Interviewer: A glutamine on one of the target's helices sits amid the binder's loops. The target is a sigma factor from Sporosarcina, or perhaps one domain of it, and the binder is a nanobody, numbered sequentially.

Target: MMNFEDVLEQYEPMISASIRKLNIYRDHENFRQAARVALWQAWNRFDDAKGNFTPFAYRSIRGAMLDELKK

Starting design: QVQLVESGGGSVQAGGSLRLSCAASGKTSSIILMGWFRQAPGKEREGVAALYRGVDISYYADSVKGRFTVSLDNAKNTVYLQMNSLKPEDTALYYCAAWPLGSSTGLGERGVKYWGQGTQVTVSA

The predicted pose of the binder on its target:
């Protein structure tokens, strides 16, 4: 049985890579939290029959981080 | 079920290059990470490189960073490992690996569900 904690563990490296790619050098935890919420929302909305979760998760994480940058 | 088939191994002199291929077949939609491990004689199997399927995010062991590149041809479901500037210490049996969604170890070996049979890379001085 798959749960969100296992999914989150698989995508923590993606969150870390996205922080680096966006040149986020302070307030890392705010960005991580925003990304984790976005990943959770993506996971709850995702339909396996519609394809690969990773591009959907990535777009959701990136969008949340860009929104966080506007604050 | 997913099957992984490696190819491209062989013998080269130090400083040379090789490209490994791993074709994935079957129900690949559940696979979110693909990558490469290696095991040298007398050593534990170690992660070499991995990538997320469908996005441009890759991860490398420190010992290969700058020399090896992992990439994916999505249309062929094939992951590649380009190995440049090869050293004798890169000699090992190289395994293709795939992680399904929901395995609990990130890039760790314990989360790998599908393994290839391995392809030998031998780098002579």
């Amino acid at each position: 049985m798959m749960n969100f904690e296992d999914v989150l563990e698989q995508y923590e490296p993606m969150i870390s890579a996205s922080i680096r790619k966006l040149n986020i050098y302070r307030d890392h935890e705010n960005f991580r939290q925003a990304a984790r919420v976005a990943l959770w929302q993506a996971w709850n909305r995702f339909d396996d029959a519609k394809g690969n979760f990773t591009p959907f998760a990535y777009r959701s994480i990136r969008g949340a981080m860009l929104d966080e940058l506007k604050k | 079920q997913v099957q992984l088939v490696e190819s491209g191994g062989g013998s080269v002199q130090a400083g040379g290059s090789l490209r490994l291929s791993c074709a994935a077949s079957g129900k690949t939609s559940s696979i979110i990470l693909m990558g490469w491990f290696r095991q040298a004689p007398g050593k534990e199997r170690e992660g070499v490189a991995a990538l997320y399927r469908g996005v441009d995010i890759s991860y490398y062991a420190d010992s290969v960073k700058g020399r090896f590149t992992v990439s994916l041809d999505n249309a062929k479901n094939t992951v590649y490992l380009q190995m440049n500037s090869l050293k004798p210490e890169d000699t090992a049996l190289y395994y293709c690996a795939a992680w399904p969604l929901g395995s609990s170890t990130g890039l760790g070996e314990r989360g790998v569900k599908y393994w290839g049979q391995g392809t030998q890379v031998t780098v002579s001085a």

What surrounds that glutamine?

Designer: It is the target's Q10, approached by all three CDR loops, with Y11 and M14 nearby. Every structure and outcome here is a computed prediction, with no assay behind it.

Interviewer: The first candidate has Y52→V, V55→E and W99→N. Y52 hydrogen-bonds to the target's backbone at Q10 and M14 and lies against Y11, M14 and T54. V55 touches target T54 and Y58, and W99 grazes Q10. Does binding improve?

Designer: No, predicted binding is far worse, with no reliable pose. Losing a large ring or putting charge at a packing position could be responsible.

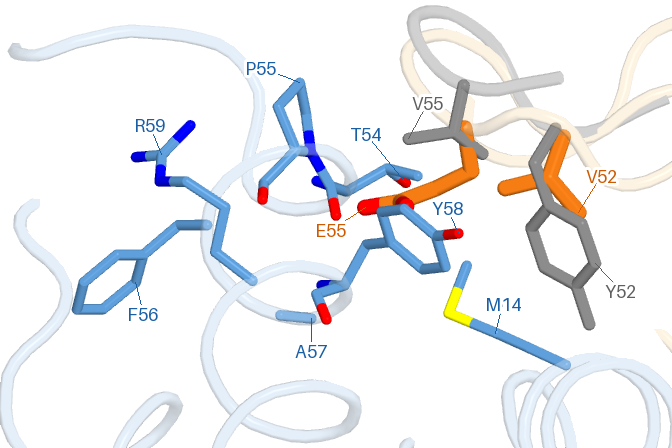
Y52→V and V55→E, overlaid on the earlier pose near target M14, T54 and Y58, with old side chains gray, new ones orange and target residues blue. Throughout, dashed lines are the polar contacts of just the one model drawn; the description keeps to bonds found in a majority of the models.

Interviewer: In R53→S with G102→Q, the old backbones hydrogen-bond to target N52 and Q10, respectively. Your estimate?

Designer: Likely a severe impairment. No convincing complex forms. Glutamine may crowd CDR3 where glycine fits, though either edit could matter.

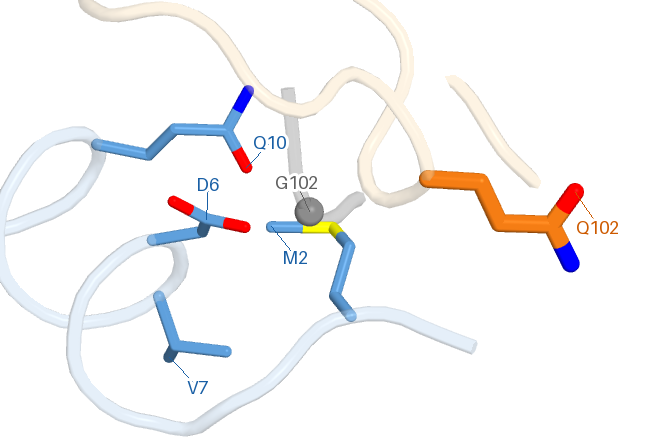
G102→Q near target M2, D6, V7 and Q10.

Interviewer: Classify I32→L with G102→S. CDR1's I32 rests on target Q10 and Y11, and G102 bonds to Q10.

Designer: Predicted binding is sharply decreased, and the pose is uncertain. Even a small side chain at 102 may be too much, but leucine's different branching is also suspect.

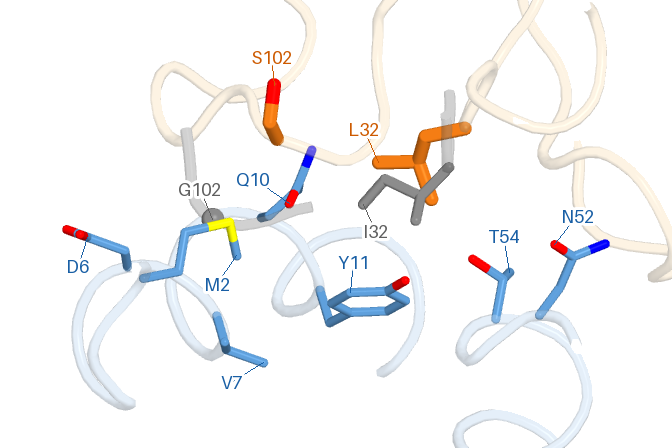
I32→L and G102→S near target V7, Q10 and Y11.

Interviewer: L101 nestles against target M2, V7 and F53, while S104 skims D6 and E9. Would L101→E with S104→R hurt the grip?

Designer: Yes, it is expected to weaken greatly, leaving no dependable pose. Burying glutamate among those nonpolar residues is probably costly.

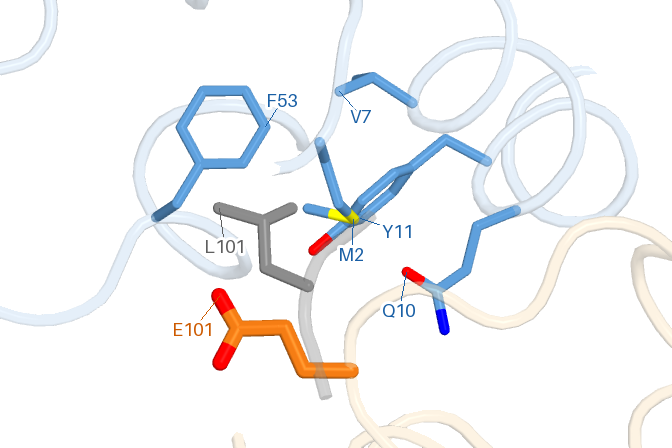
L101→E near target M2, V7 and F53.

Interviewer: Does Y52→T with S104→N help? These replace the ring against target Y11 and M14 and the serine near D6.

Designer: No, modelled binding is much worse, without a settled pose. Threonine, like valine, may be too small to cover that surface, although neither is tested alone.

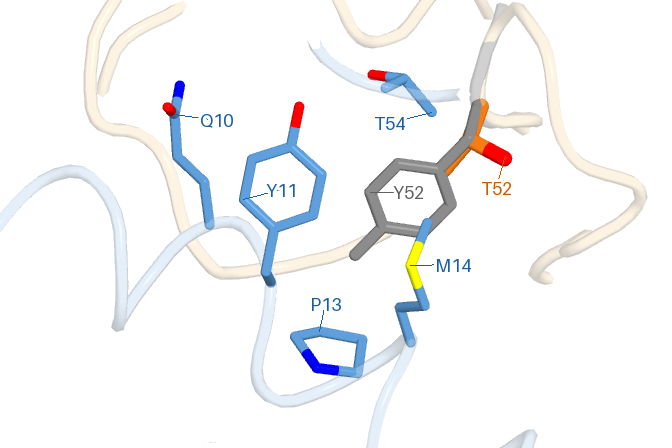
Y52→T, overlaid on the earlier pose beside target Q10, Y11 and M14.

Interviewer: Estimate R53→W with S104→G. R53's backbone bonds to target N52, and S104 makes only glancing contact.

Designer: Likely a large improvement, and this becomes the best design so far. W53 only brushes target N52, T54 and P55, but the backbones of binder S29 and I31 now bond to N52. G104's backbone bonds to Q10, and binder L33 meets Q10, while S103 loses its bond there. Glycine may let CDR3 settle closer, though the credit can't be divided.

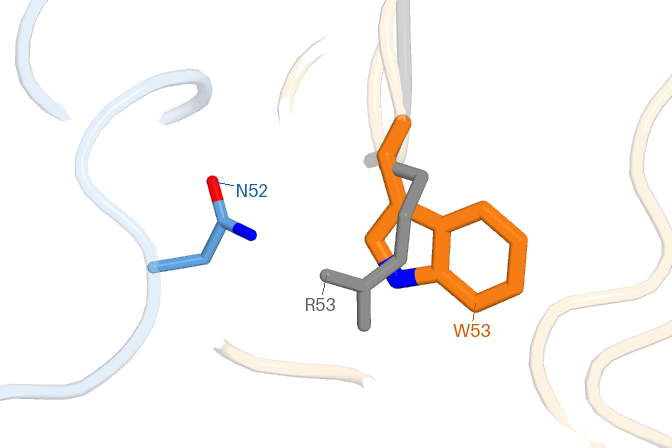
R53→W beside target N52.

Interviewer: How would you classify W53→Y with I57→L? W53 lightly touches the target around N52, and I57 covers M14, A17 and Y58.

Designer: Decreased, by prediction. Binder Y53 only grazes target T54, L57 loses Y58, and CDR1's bonds to N52 vanish. Tryptophan may support the neighbouring loop, and isoleucine's shape may fit better.

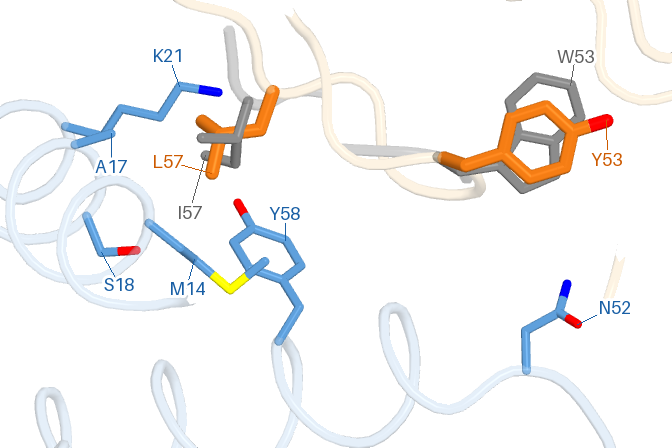
I57→L and W53→Y near target M14, A17, N52 and Y58.

Interviewer: P100's backbone bonds to target Q10. Would P100→I weaken the hold?

Designer: No, it is predicted to strengthen it, so we keep it. The bond persists, binder S103 and L107 engage Q10, and binder Y59 bonds to P13's backbone, though some packing is lost, including L33's. Removing proline's constraint may let the loop adjust.

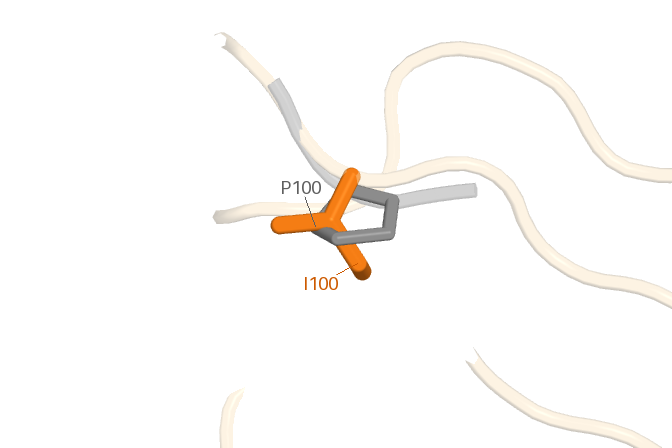
P100→I, with no target residue close enough to draw.

Interviewer: Do I32→D and Y52→W improve binding? Both old residues touch target Q10 and Y11, and Y52 also reaches M14 and T54.

Designer: No, the prediction is roughly neutral, so the best design so far stands. D32 hydrogen-bonds to target Y11 and T54. W52 covers the same surface but loses tyrosine's hydrogen bonds, and some CDR3 contacts with Q10 go. Gains and losses may cancel.

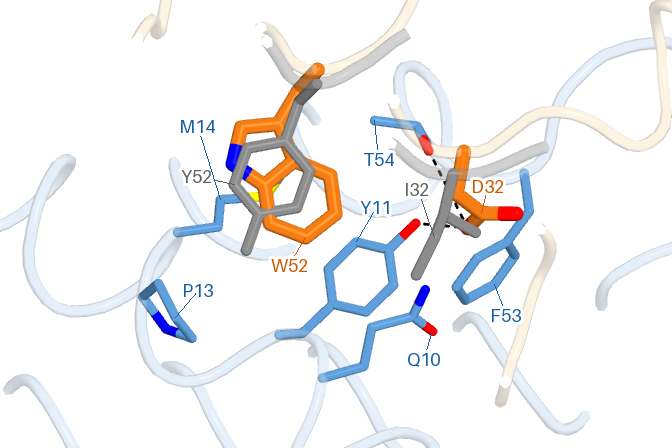
Y52→W and I32→D near target Q10, Y11, M14 and T54.

Interviewer: Now estimate I32→D and Y52→W together with L101→H, replacing the leucine against target M2, V7 and F53.

Designer: Likely an improvement, and all three edits carry forward. H101 keeps M2 and F53 and trades V7 for target W43, while binder L33, G104 and T105 engage Q10. Since the pair alone is neutral, histidine appears to make the difference in this setting, perhaps because its ring suits aromatic neighbours.

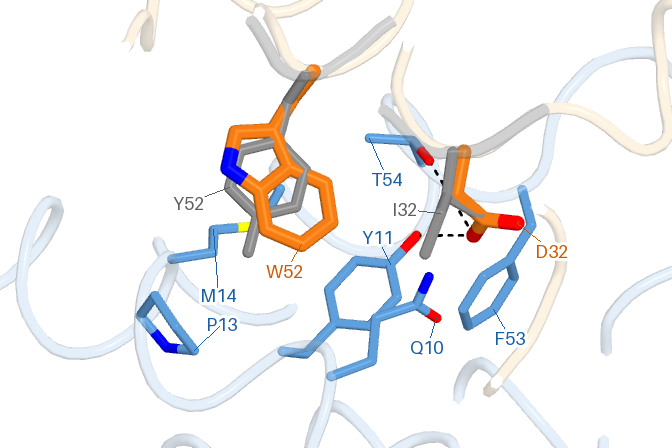
Y52→W and I32→D in this candidate, beside target Y11, M14, F53 and T54.

Interviewer: Classify Y59→R with T105→V. Y59 skims target P13 and M14, and T105 rests on Q10 and P13.

Designer: Essentially unchanged in the prediction, and neither is kept. R59 leans on P13, and V105 on target E9 and Q10. These positions seem to have some latitude.

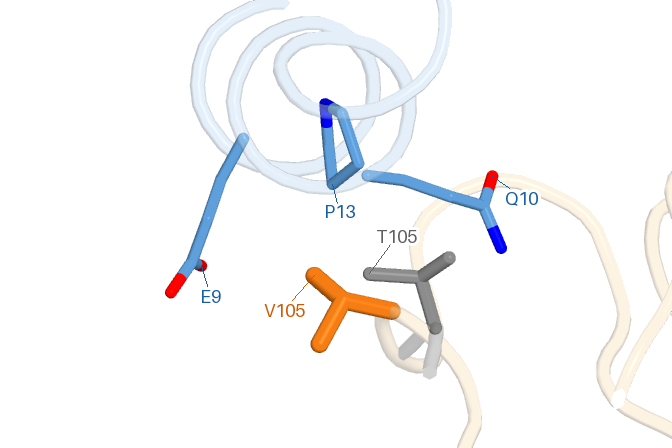
T105→V near target E9, Q10 and P13.

Interviewer: L33 touches target Q10, and D56's backbone bonds to target K21. Would L33→P with D56→G hurt?

Designer: Yes, predicted binding falls steeply, with no trustworthy pose. Proline may distort CDR1, or glycine may loosen CDR2.

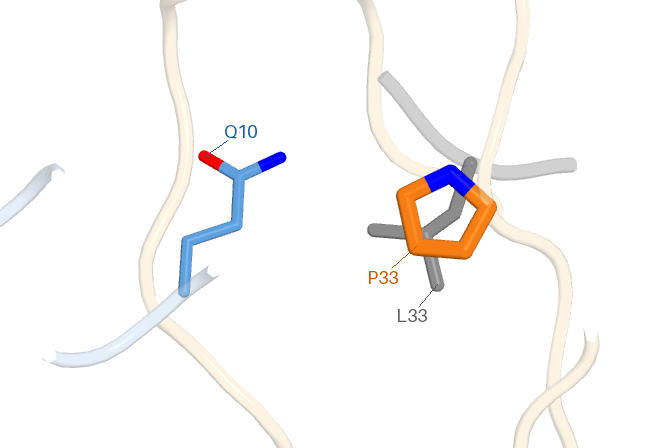
L33→P beside target Q10.

Interviewer: Does combining I31→L, G102→R and G104→S help? I31's backbone bonds to target N52, and both glycines bond to Q10.

Designer: No, computed binding is far worse. L31 keeps its bond, and R102 gains a salt bridge to target D48 and bonds to the backbone at W43 and F46. But both former glycine positions lose their Q10 bonds, and binder D32 lets go of Q10 and Y11. The new contacts apparently can't replace that network.

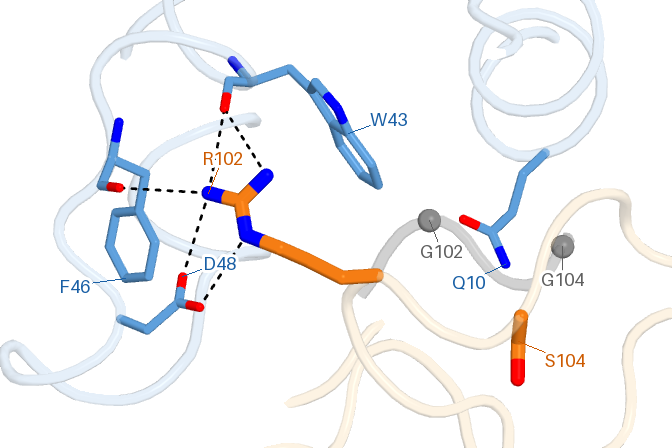
G102→R and G104→S near target Q10, W43, F46 and D48, with the old binder overlaid on the new pose.

Interviewer: Your estimate for L33→V with G102→P, both replacing residues that contact target Q10?

Designer: Likely a major impairment, with no clear pose. Proline lacks a backbone NH and restricts the turn, while valine may fall short of Q10.

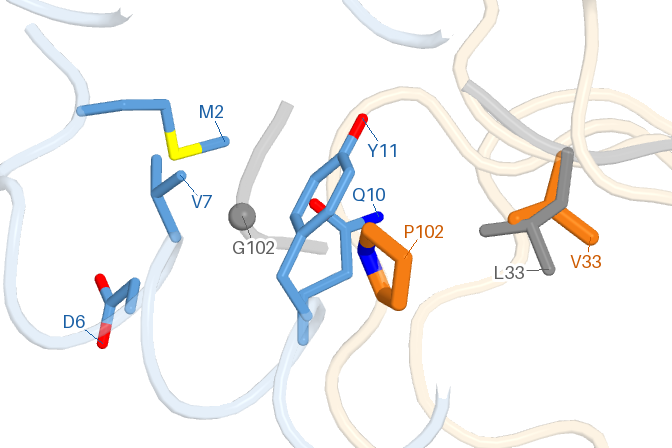
G102→P and L33→V, overlaid on the earlier pose near target V7, Q10 and Y11.

Interviewer: Classify I31→L with L33→M, at the backbone bond to target N52 and the packing against Q10.

Designer: Strongly decreased, as modelled. L31 still bonds to N52, but M33 finds no stable contact, and binder H101 loses target F53. Those modest shifts don't fully explain so large a drop.

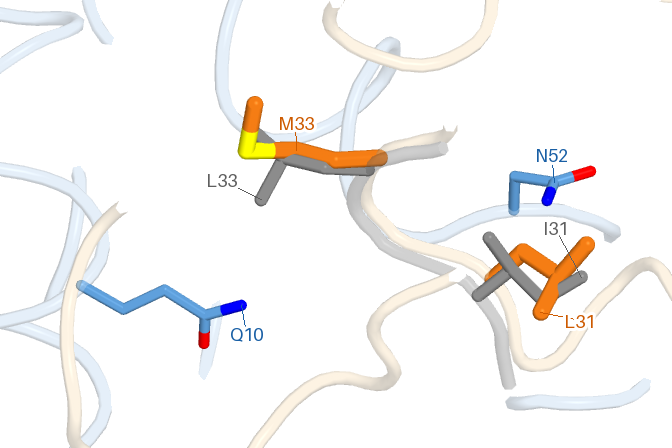
I31→L and L33→M near target Q10 and N52.

Interviewer: Would W52→F, W53→R and G104→R hurt the grip? W52 spans target Q10, Y11, M14 and T54. W53 now touches and hydrogen-bonds to N52, and G104 bonds to Q10.

Designer: Yes, it is expected to be far weaker, and no credible pose emerges. The candidate discards both residues from the earlier large gain and shrinks the ring at 52, so any of these edits could contribute.

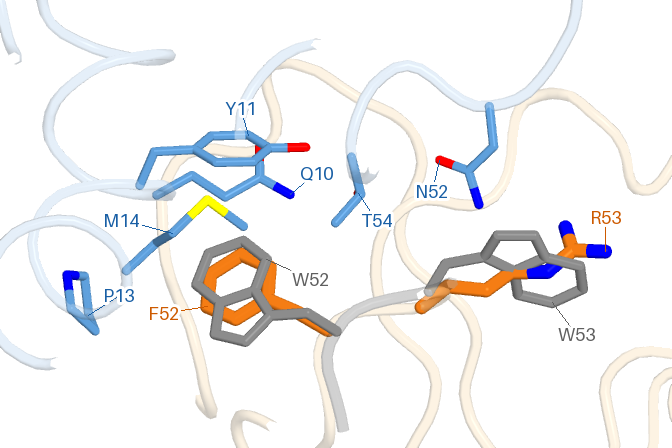
W52→F and W53→R near target Y11, M14, N52 and T54.

Interviewer: Which design comes out best overall?

Designer: The one carrying I32→D, Y52→W, R53→W, P100→I, L101→H and S104→G. Its predicted binding is far better than the start's, and its interface is modelled with confidence.

Final design: QVQLVESGGGSVQAGGSLRLSCAASGKTSSIDLMGWFRQAPGKEREGVAALWWGVDISYYADSVKGRFTVSLDNAKNTVYLQMNSLKPEDTALYYCAAWIHGSGTGLGERGVKYWGQGTQVTVSA

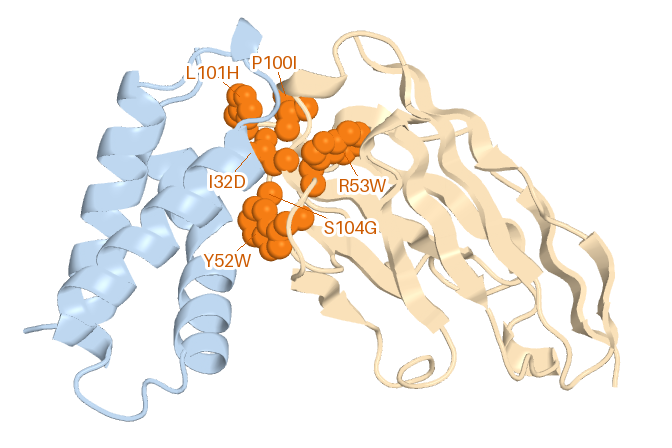
The whole final complex, with the target pale blue, the binder pale orange and side chains that differ from the start as orange spheres.

Interviewer: So what does this target want from a binder?

Designer: The predictions favor surrounding target Q10 with backbone hydrogen bonds from CDR3, using isoleucine at 100 and glycine at 102 and 104. They favor histidine at 101 against target M2, W43 and F53. In CDR2, they favor tyrosine or tryptophan at 52 over target Y11 and M14, tryptophan at 53 beside N52, and branched nonpolar residues at 55 and 57 against Y58. In CDR1, they favor keeping I31 and L33, with the loop's backbone bonded to target N52, while D32 can bond to Y11 and T54.

They disfavor small residues at 52, glutamate at 55 or 101, replacing either CDR3 glycine, and trading the Q10 network for a salt bridge. Those warnings come from combined edits, so each is an inference.